# Designing a nanobody against a YopX domain-containing protein

The target is a YopX protein domain-containing protein from Bacillota.

Target sequence: MAKFEWIEFEVTEDIYWDDWGRFVKVFSKGQICKGKLYDDGVIVAESPYYEGISDSVDLSRIKILHDN

Starting nanobody, numbered sequentially along the chain: EVQLVESGGGLVQPGGSLRLSCAASGGTSRYNAMGWFRQAPGKEREFVAAIYLNSGSTAYADSVKGRFTISADNSKNTAYLQMNSLKPEDTAVYYCAKKNGPNGYDWGQGTLVTVSS

Computed backbone of the complex, before any changes:
């Protein structure tokens, strides 16, 4: 099983994904979200707008938030 | 890498039913969505149905709502497309797809469905 840790991140720019042929805004700038950070640096998160729609987020459009 | 094996295509009369299967092997479970597209002769490939395996959430093209049902068996990494009330307009090569990123898909080889008298 791939190891991951839960992290929080802030969305710094709107993020759109191809959802089966539709280009859909899945995160909006300013949102605070949780994601799974994997050991290869990939972060997977579910969109707060669409239940079940989750995929890797563009790291250039988020800021990882640390507890400290 | 990911391999997708489709089955269940064939010839059926209008009003008939078929069930397509797509078994996925390889790849990573972190991208856990599967779906179907279809392409009729002379037309562009179009979306049919999708399922997110982690939540069971589904989506359908308007042209198939109420007639087609997508489902999955997570223990077998397999998606199913139950096609009821088939019409000649449903004739196409049906392609299984699995998400491999926010903008990417792995594709099967396709299975032909012909709906004709």

All structures and outcomes here are computed predictions, and none rests on a measured affinity.

## 1. R30K

R30K, in the binder's CDR1, outperforms the starting design in silico. The arginine lies against target Y38 and V44 and forms a salt bridge with target D40. Lysine keeps the bridge and the Y38 contact but leaves V44. In CDR2, binder S55 gains a hydrogen bond to the backbone of target G52, and binder S55 and S57 replace Y52 in touching that glycine. The benefit may come from this adjusted fit, since the charge is unchanged. This candidate becomes the template, the best design so far and the basis for the next replacement.

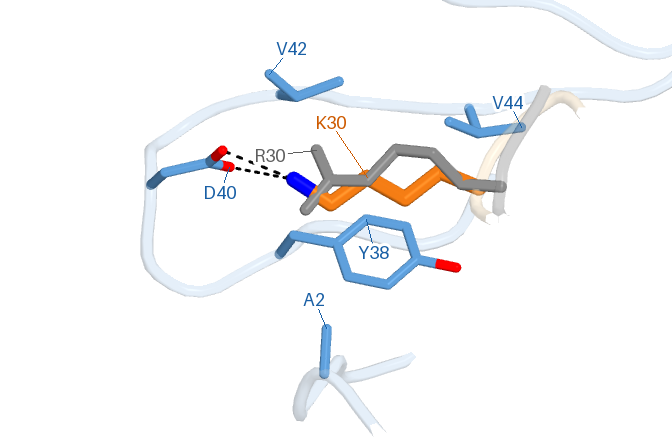
R30K near target Y38, D40, V42 and V44, with the old side chain in gray, the new one in orange and target residues in blue. Only one of the repeated predictions is pictured each time, with dashes for its possible hydrogen bonds; the description keeps to bonds found in a majority of the models.

## 2. K30N

K30N is predicted to be very harmful. Where lysine reaches target Y38 and D40, the shorter, neutral asparagine makes no lasting contact with the target. Binder S57 also loses its hydrogen bond to the backbone of target E51. Position 30 seems to need both reach and positive charge, and the template keeps K30.

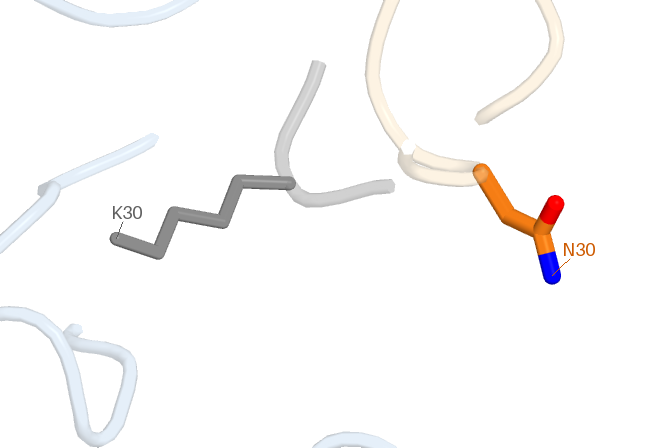
K30N, with the old binder laid onto the new pose and no target residue close enough to draw.

## 3. K99R/Y105F

The CDR3 pair K99R/Y105F comes out far behind in the prediction. In the template, both residues lie against target W20 and hydrogen-bond to the backbone of target D18, and Y105 also bonds to the D18 side chain and the W20 backbone. The candidate cannot be placed reliably on the target, so its contacts are unknown. Arginine is bulkier than lysine and phenylalanine lacks the tyrosine hydroxyl; either could disturb this cluster. Neither replacement is kept.

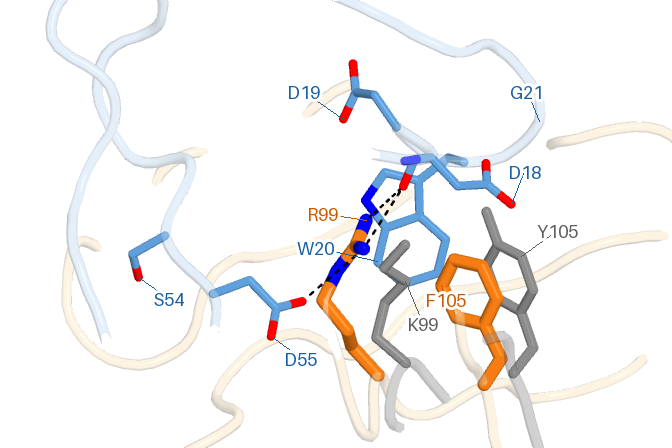
K99R/Y105F near target D18, D19, W20 and G21.

## 4. Y105V

With Y105V alone, the predicted effect is strongly negative. Valine still touches target W20, but gives up the tyrosine's contact with target D18 and all its hydrogen bonds. Binder A33 slips off W20 while binder A97 meets it. A small hydrophobic side chain apparently cannot stand in for a ring that supplies both surface and polar bonding, so Y105 stays.

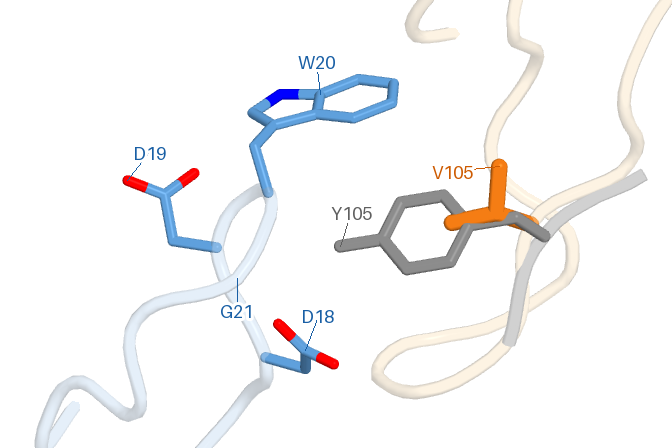
Y105V beside target D18, D19, W20 and G21.

## 5. Y105W

Y105W is far inferior to the template by the score. Tryptophan preserves the packing against target D18 and W20, yet makes none of the tyrosine's hydrogen bonds, and binder A33 again loses W20. Together with the valine result, this suggests that covering these residues is not enough and that the site favors tyrosine's particular shape and hydroxyl. The template is unchanged.

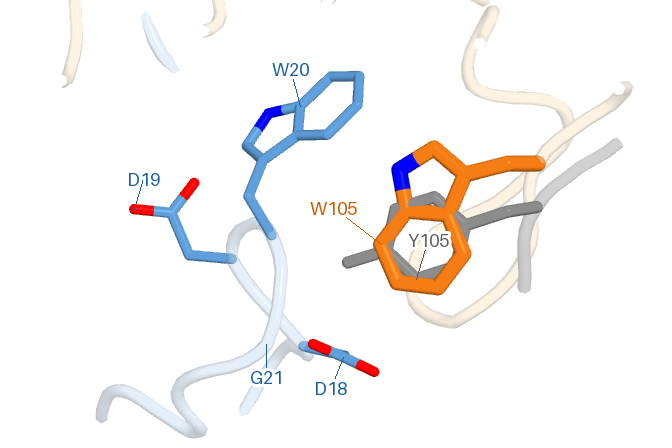
Y105W alongside target D18, D19, W20 and G21.

## 6. N103Y

N103Y, in CDR3, comes out ahead in the prediction. Asparagine touches target D18 and hydrogen-bonds to its backbone. Tyrosine bonds to the backbone of target Y16 instead and rests against target Y16, W17 and F23. Burying a ring against this aromatic patch plausibly outweighs what is lost, which includes the bond from binder Y105 to the D18 backbone. The template now carries R30K/N103Y.

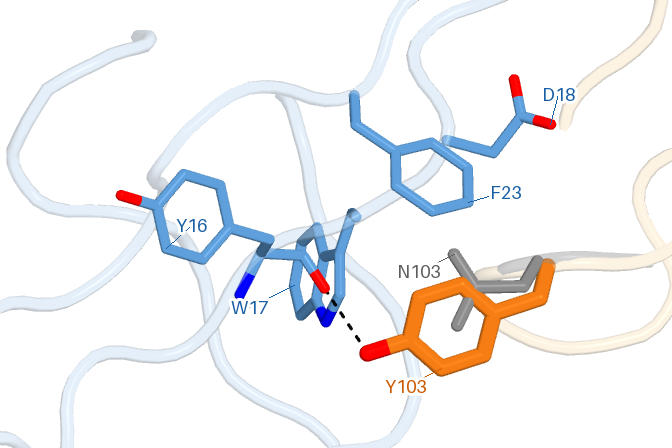
N103Y near target Y16, W17, D18 and F23.

## 7. Y31F/G35D

Y31F/G35D, both in CDR1, underperforms badly in silico. In the template, binder Y31 contacts target V44 and D55, and binder G35 just grazes target W20. No dependable arrangement of the complex emerges for the candidate. An aspartate at 35 could crowd the tryptophan and bury a charge, but the loss of the hydroxyl at 31 may matter too. Both replacements are dropped.

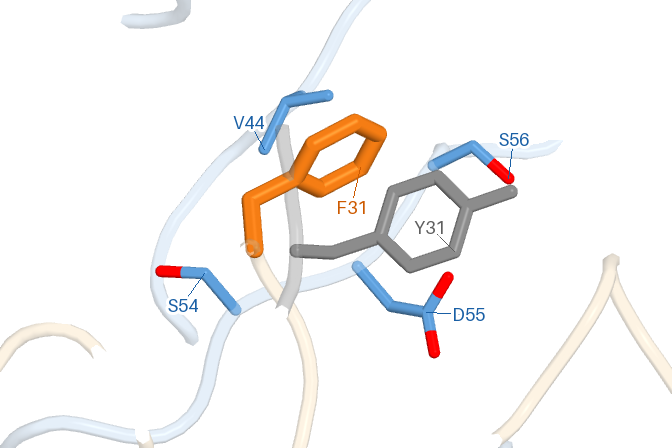
Y31F near target V44, S54, D55 and S56, with the variant laid onto the earlier design's pose.

## 8. Y103T

Y103T is predicted to be harmful. Threonine touches only target D18, abandoning the tyrosine's contacts with target Y16, W17 and F23 and its bond to the Y16 backbone. Binder Y105 recovers its bond to the D18 backbone, which does not make up the difference. Threonine is probably too short to cover the aromatic patch, and Y103 is retained.

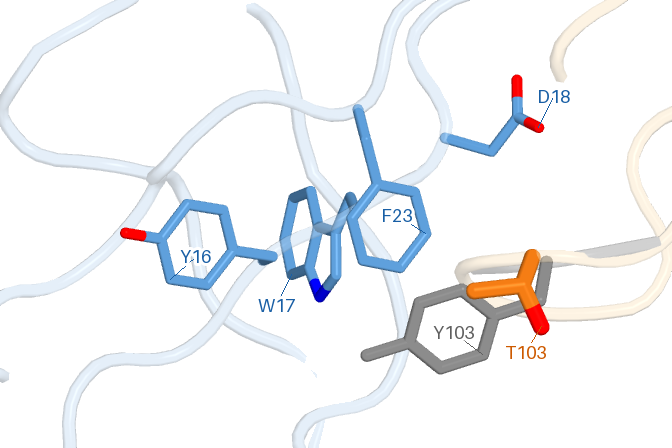
Y103T next to target Y16, W17, D18 and F23.

## 9. K30L

The predicted effect of K30L is strongly negative. Leucine touches target Y38 and V44, as lysine does in the current template, but cannot form the salt bridge with target D40. Elsewhere, binder Y52 gains a hydrogen bond to target D19, while binder S55 loses target G52 and binder A33 loses target W20. Because the local packing survives, the missing positive charge is the likeliest cause. K30 stays.

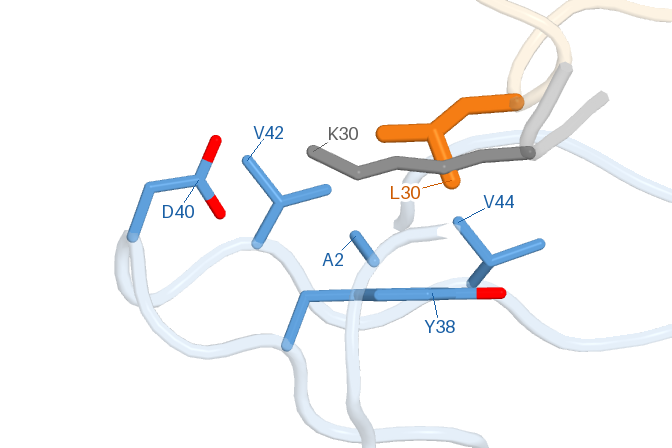
K30L near target Y38, D40, V42 and V44.

## 10. S57D

S57D, in CDR2, comes out well behind the template in the prediction. Serine hydrogen-bonds to the backbone of target E51 and touches target G52. Aspartate does neither and puts a negative charge close to the E51 carboxylate. Binder Y52 gains contacts with target D19 and G52, but binder S55 loses G52 and binder A33 loses target W20. Repulsion from E51 probably unsettles this edge of the interface, and the replacement is discarded.

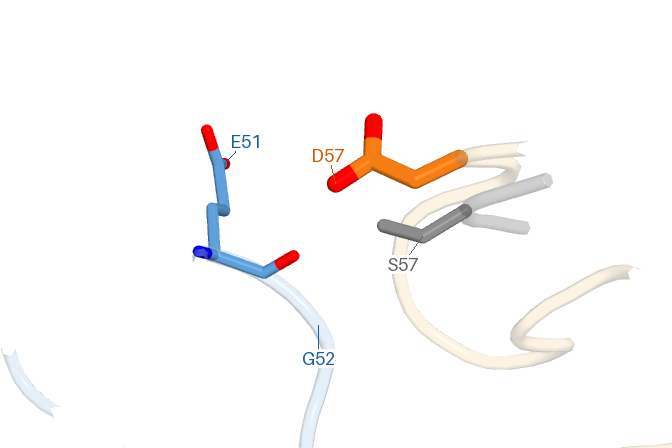
S57D beside target E51 and G52.

## 11. P102G

By the score, P102G in CDR3 is far inferior. Proline fits against target W17 and D55 while its backbone hydrogen-bonds to that of target D18. Glycine keeps that bond and adds a backbone bond to D55, and binder K99 gains a salt bridge with the same aspartate. However, the proline's packing disappears, and binder Y103 also loses W17. The new polar contacts seem a poor trade for the ring's fit and rigidity. The template keeps P102.

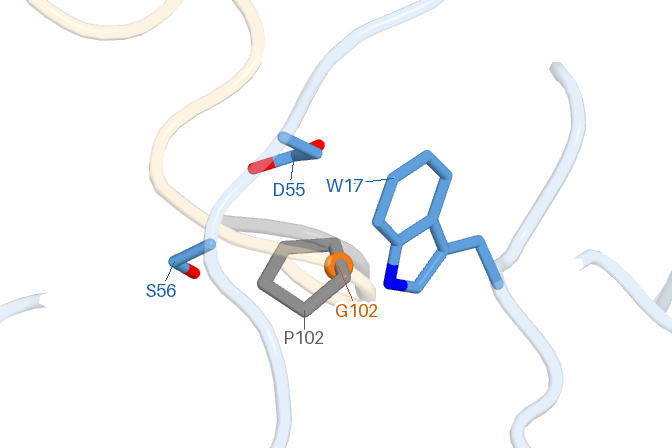
P102G near target W17, D55 and S56.

## 12. K30R/A33G

K30R/A33G, in CDR1, underperforms by a wide margin in silico. Arginine retains the lysine's contacts with target Y38, V44 and D40, whereas glycine removes the methyl group that rests on target W20 and leaves only a faint contact. Binder S55 and S57 also give way to Y52 at target G52, reversing the change seen in candidate 1. Arginine is already the less favored residue at 30, and looser packing around W20 may add to the cost, but the shares cannot be separated. Neither replacement is adopted.

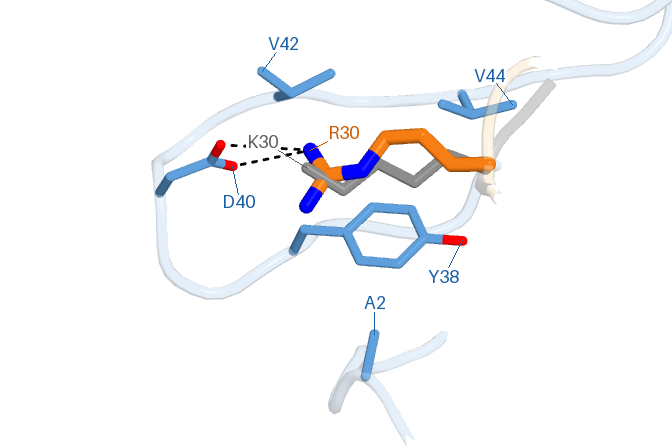
K30R near target Y38, D40, V42 and V44.

## 13. N54L/S57A

The CDR2 pair N54L/S57A is predicted to be helpful. Binder position 54 has no sustained target contact as either asparagine or leucine. At binder position 57, alanine still touches target G52 but loses the serine's bond to the backbone of target E51, and binder K30 picks up target V42. These contacts do not clearly explain the gain, and neither replacement can be credited alone. The E51 bond does appear dispensable, which fits charge repulsion as the problem with S57D. The template becomes R30K/N54L/S57A/N103Y.

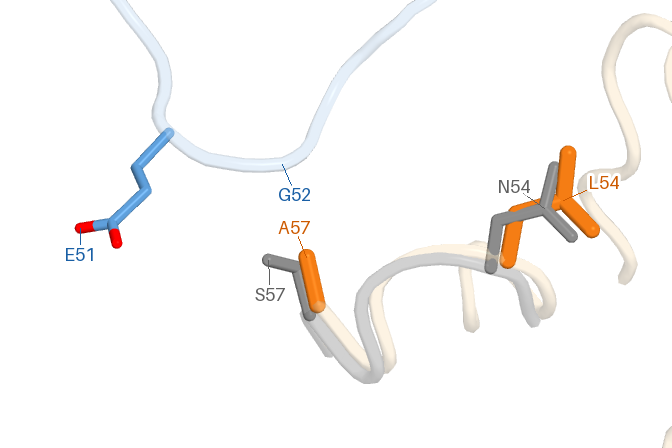
N54L/S57A with target E51 and G52.

## 14. G101S

G101S, in CDR3, has a large negative predicted effect. Glycine only brushes target D55 and S56, and serine only brushes D55, while binder Y103 loses its packing against target Y16. Such small changes explain little of so large a drop. The loop may need a backbone conformation that glycine adopts more easily. G101 remains in the template.

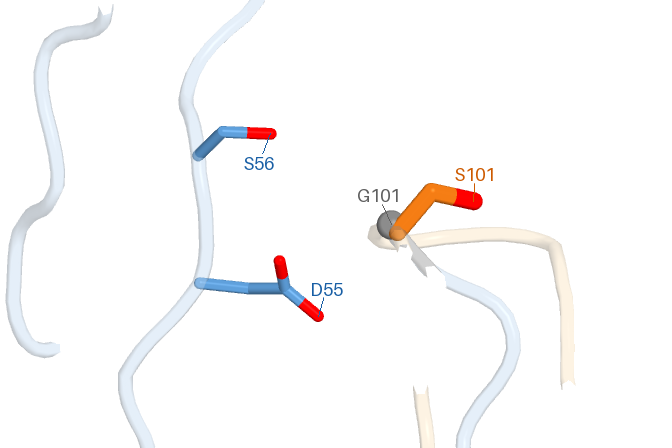
G101S beside target D55 and S56.

## 15. Y52F

Y52F, in CDR2, is inferior to the template by the score. Phenylalanine stays against target I53 but lacks the tyrosine's hydrogen bond to target W20. The residues differ only by a hydroxyl and no other contact changes, so that bond probably contributes in its own right. The binder keeps Y52.

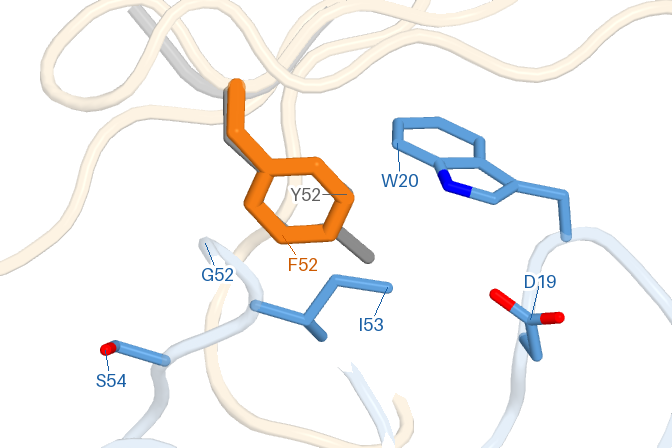
Y52F near target D19, W20, G52, I53 and S54.

## 16. P102E/Y103R

P102E/Y103R is predicted to be highly harmful. The binder shifts on the target, and these CDR3 positions leave target Y16, W17, D18, F23 and D55. Binder E102 forms a salt bridge with target R61 but sits near the like-charged target D58, which pairs with binder R103. Binder K30 loses target Y38, D40 and V42. The new ion pairs apparently cannot replace the aromatic packing and the D40 bridge, though blame cannot be assigned to either replacement alone. The template stands.

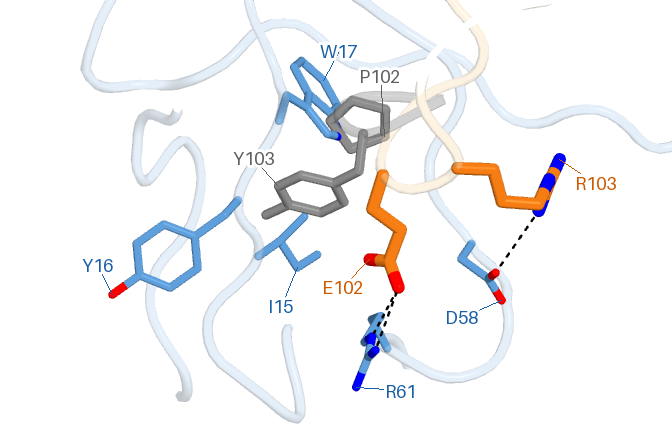
P102E/Y103R near target Y16, W17, D58 and R61, with the old binder laid onto the new pose.

## 17. K30R/Y103N

K30R/Y103N restores two starting residues and comes out behind in the prediction. Binder R30 holds target Y38 and D40 but not V42. Binder N103 returns to target D18 and its backbone, giving up target Y16, W17 and F23. The result agrees with the separate gains from R30K and N103Y, although it does not show which reversal costs more. K30 and Y103 both stay.

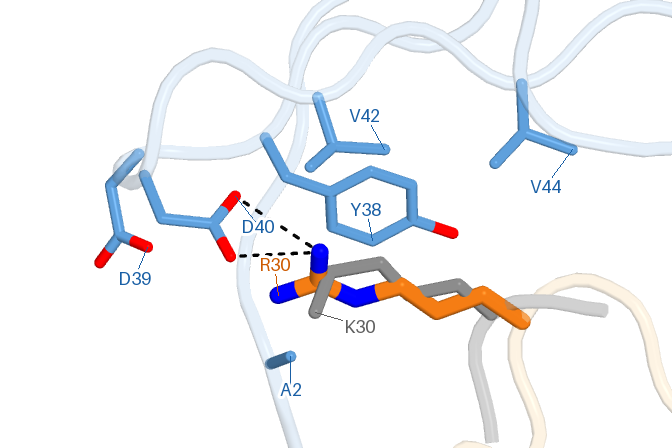
K30R near target Y38, D40, V42 and V44.

## 18. P102M

P102M underperforms the template heavily in silico. Methionine keeps the contact with target W17 and the backbone bond to target D18, and extends to target V57 and D58. As with glycine, packing against target D55 gives way to a backbone hydrogen bond and a salt bridge from binder K99. Binder Y103 loses its packing against target Y16. Since both a smaller and a longer residue fare poorly, proline's role is probably to shape the loop and position Y103. P102 is retained.

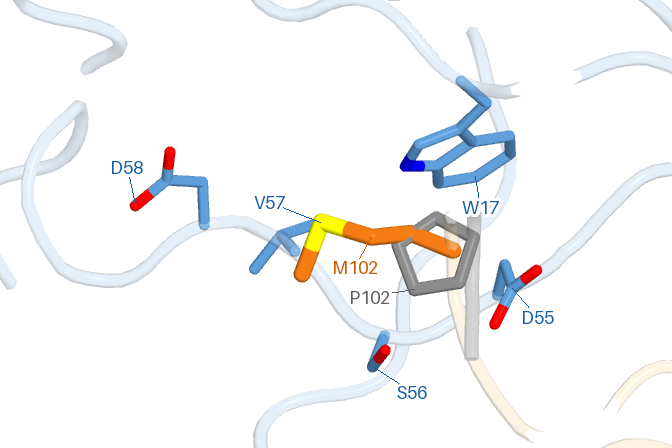
P102M near target W17, D55, V57 and D58.

## 19. Y103T

Y103T, now in the template that includes N54L/S57A, again has a negative predicted effect. Threonine only skims target Y16, D18 and F23, losing the tyrosine's aromatic packing and its bond to the Y16 backbone. A new contact between binder Y31 and target V44 does not compensate. The preference for tyrosine holds in both backgrounds, and the template is unchanged.

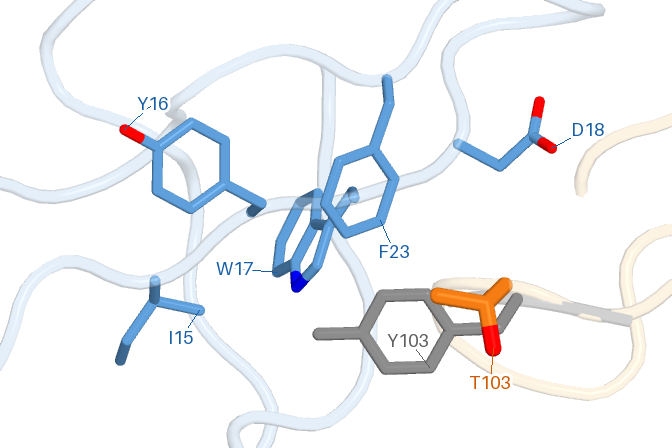
Y103T near target Y16, W17, D18 and F23.

## The resulting design

The best design overall is candidate 13, which carries R30K/N54L/S57A/N103Y. It is far superior to the starting nanobody by the score, and its interface is predicted with confidence.

Final sequence: EVQLVESGGGLVQPGGSLRLSCAASGGTSKYNAMGWFRQAPGKEREFVAAIYLLSGATAYADSVKGRFTISADNSKNTAYLQMNSLKPEDTAVYYCAKKNGPYGYDWGQGTLVTVSS

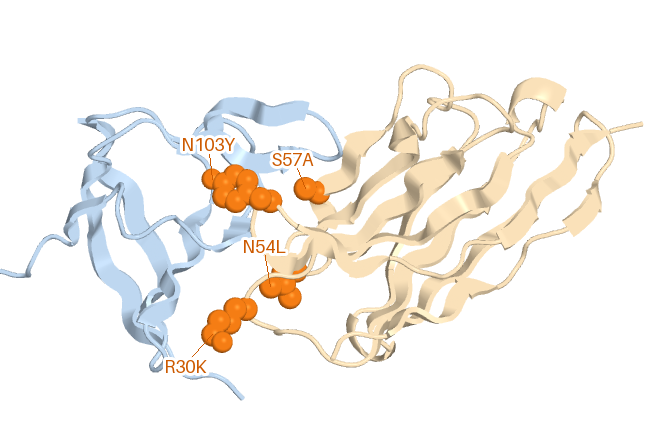
The final complex, with the target in pale blue, the binder in pale orange and the side chains that differ from the start as orange spheres.

## What this target wants from a binder

The predictions favor a binder that encloses target W20. Binder A33, A50, K99 and Y105 surround it together with framework residues F37 and F47, though not all of these are tested individually. Tyrosine is preferred at binder positions 52 and 105, where it combines packing with hydrogen bonds to target W20 and, for Y105, target D18.

In CDR3, the predictions favor glycine at 101, proline at 102 and tyrosine at 103. This stretch pairs with the backbone of target D18 and lays a ring against target Y16, W17 and F23. At the edges, binder position 30 does best with a long, positive side chain facing target D40, lysine ahead of arginine, and binder position 57 suits a small, neutral residue against target G52.

The changes to avoid, as modelled, are a neutral residue at binder position 30, a negative charge near target E51, a small polar residue at 103, and the loss of G101, P102 or the tyrosines at 52 and 105. Extra salt bridges do not rescue the candidates that disturb the fit of CDR3.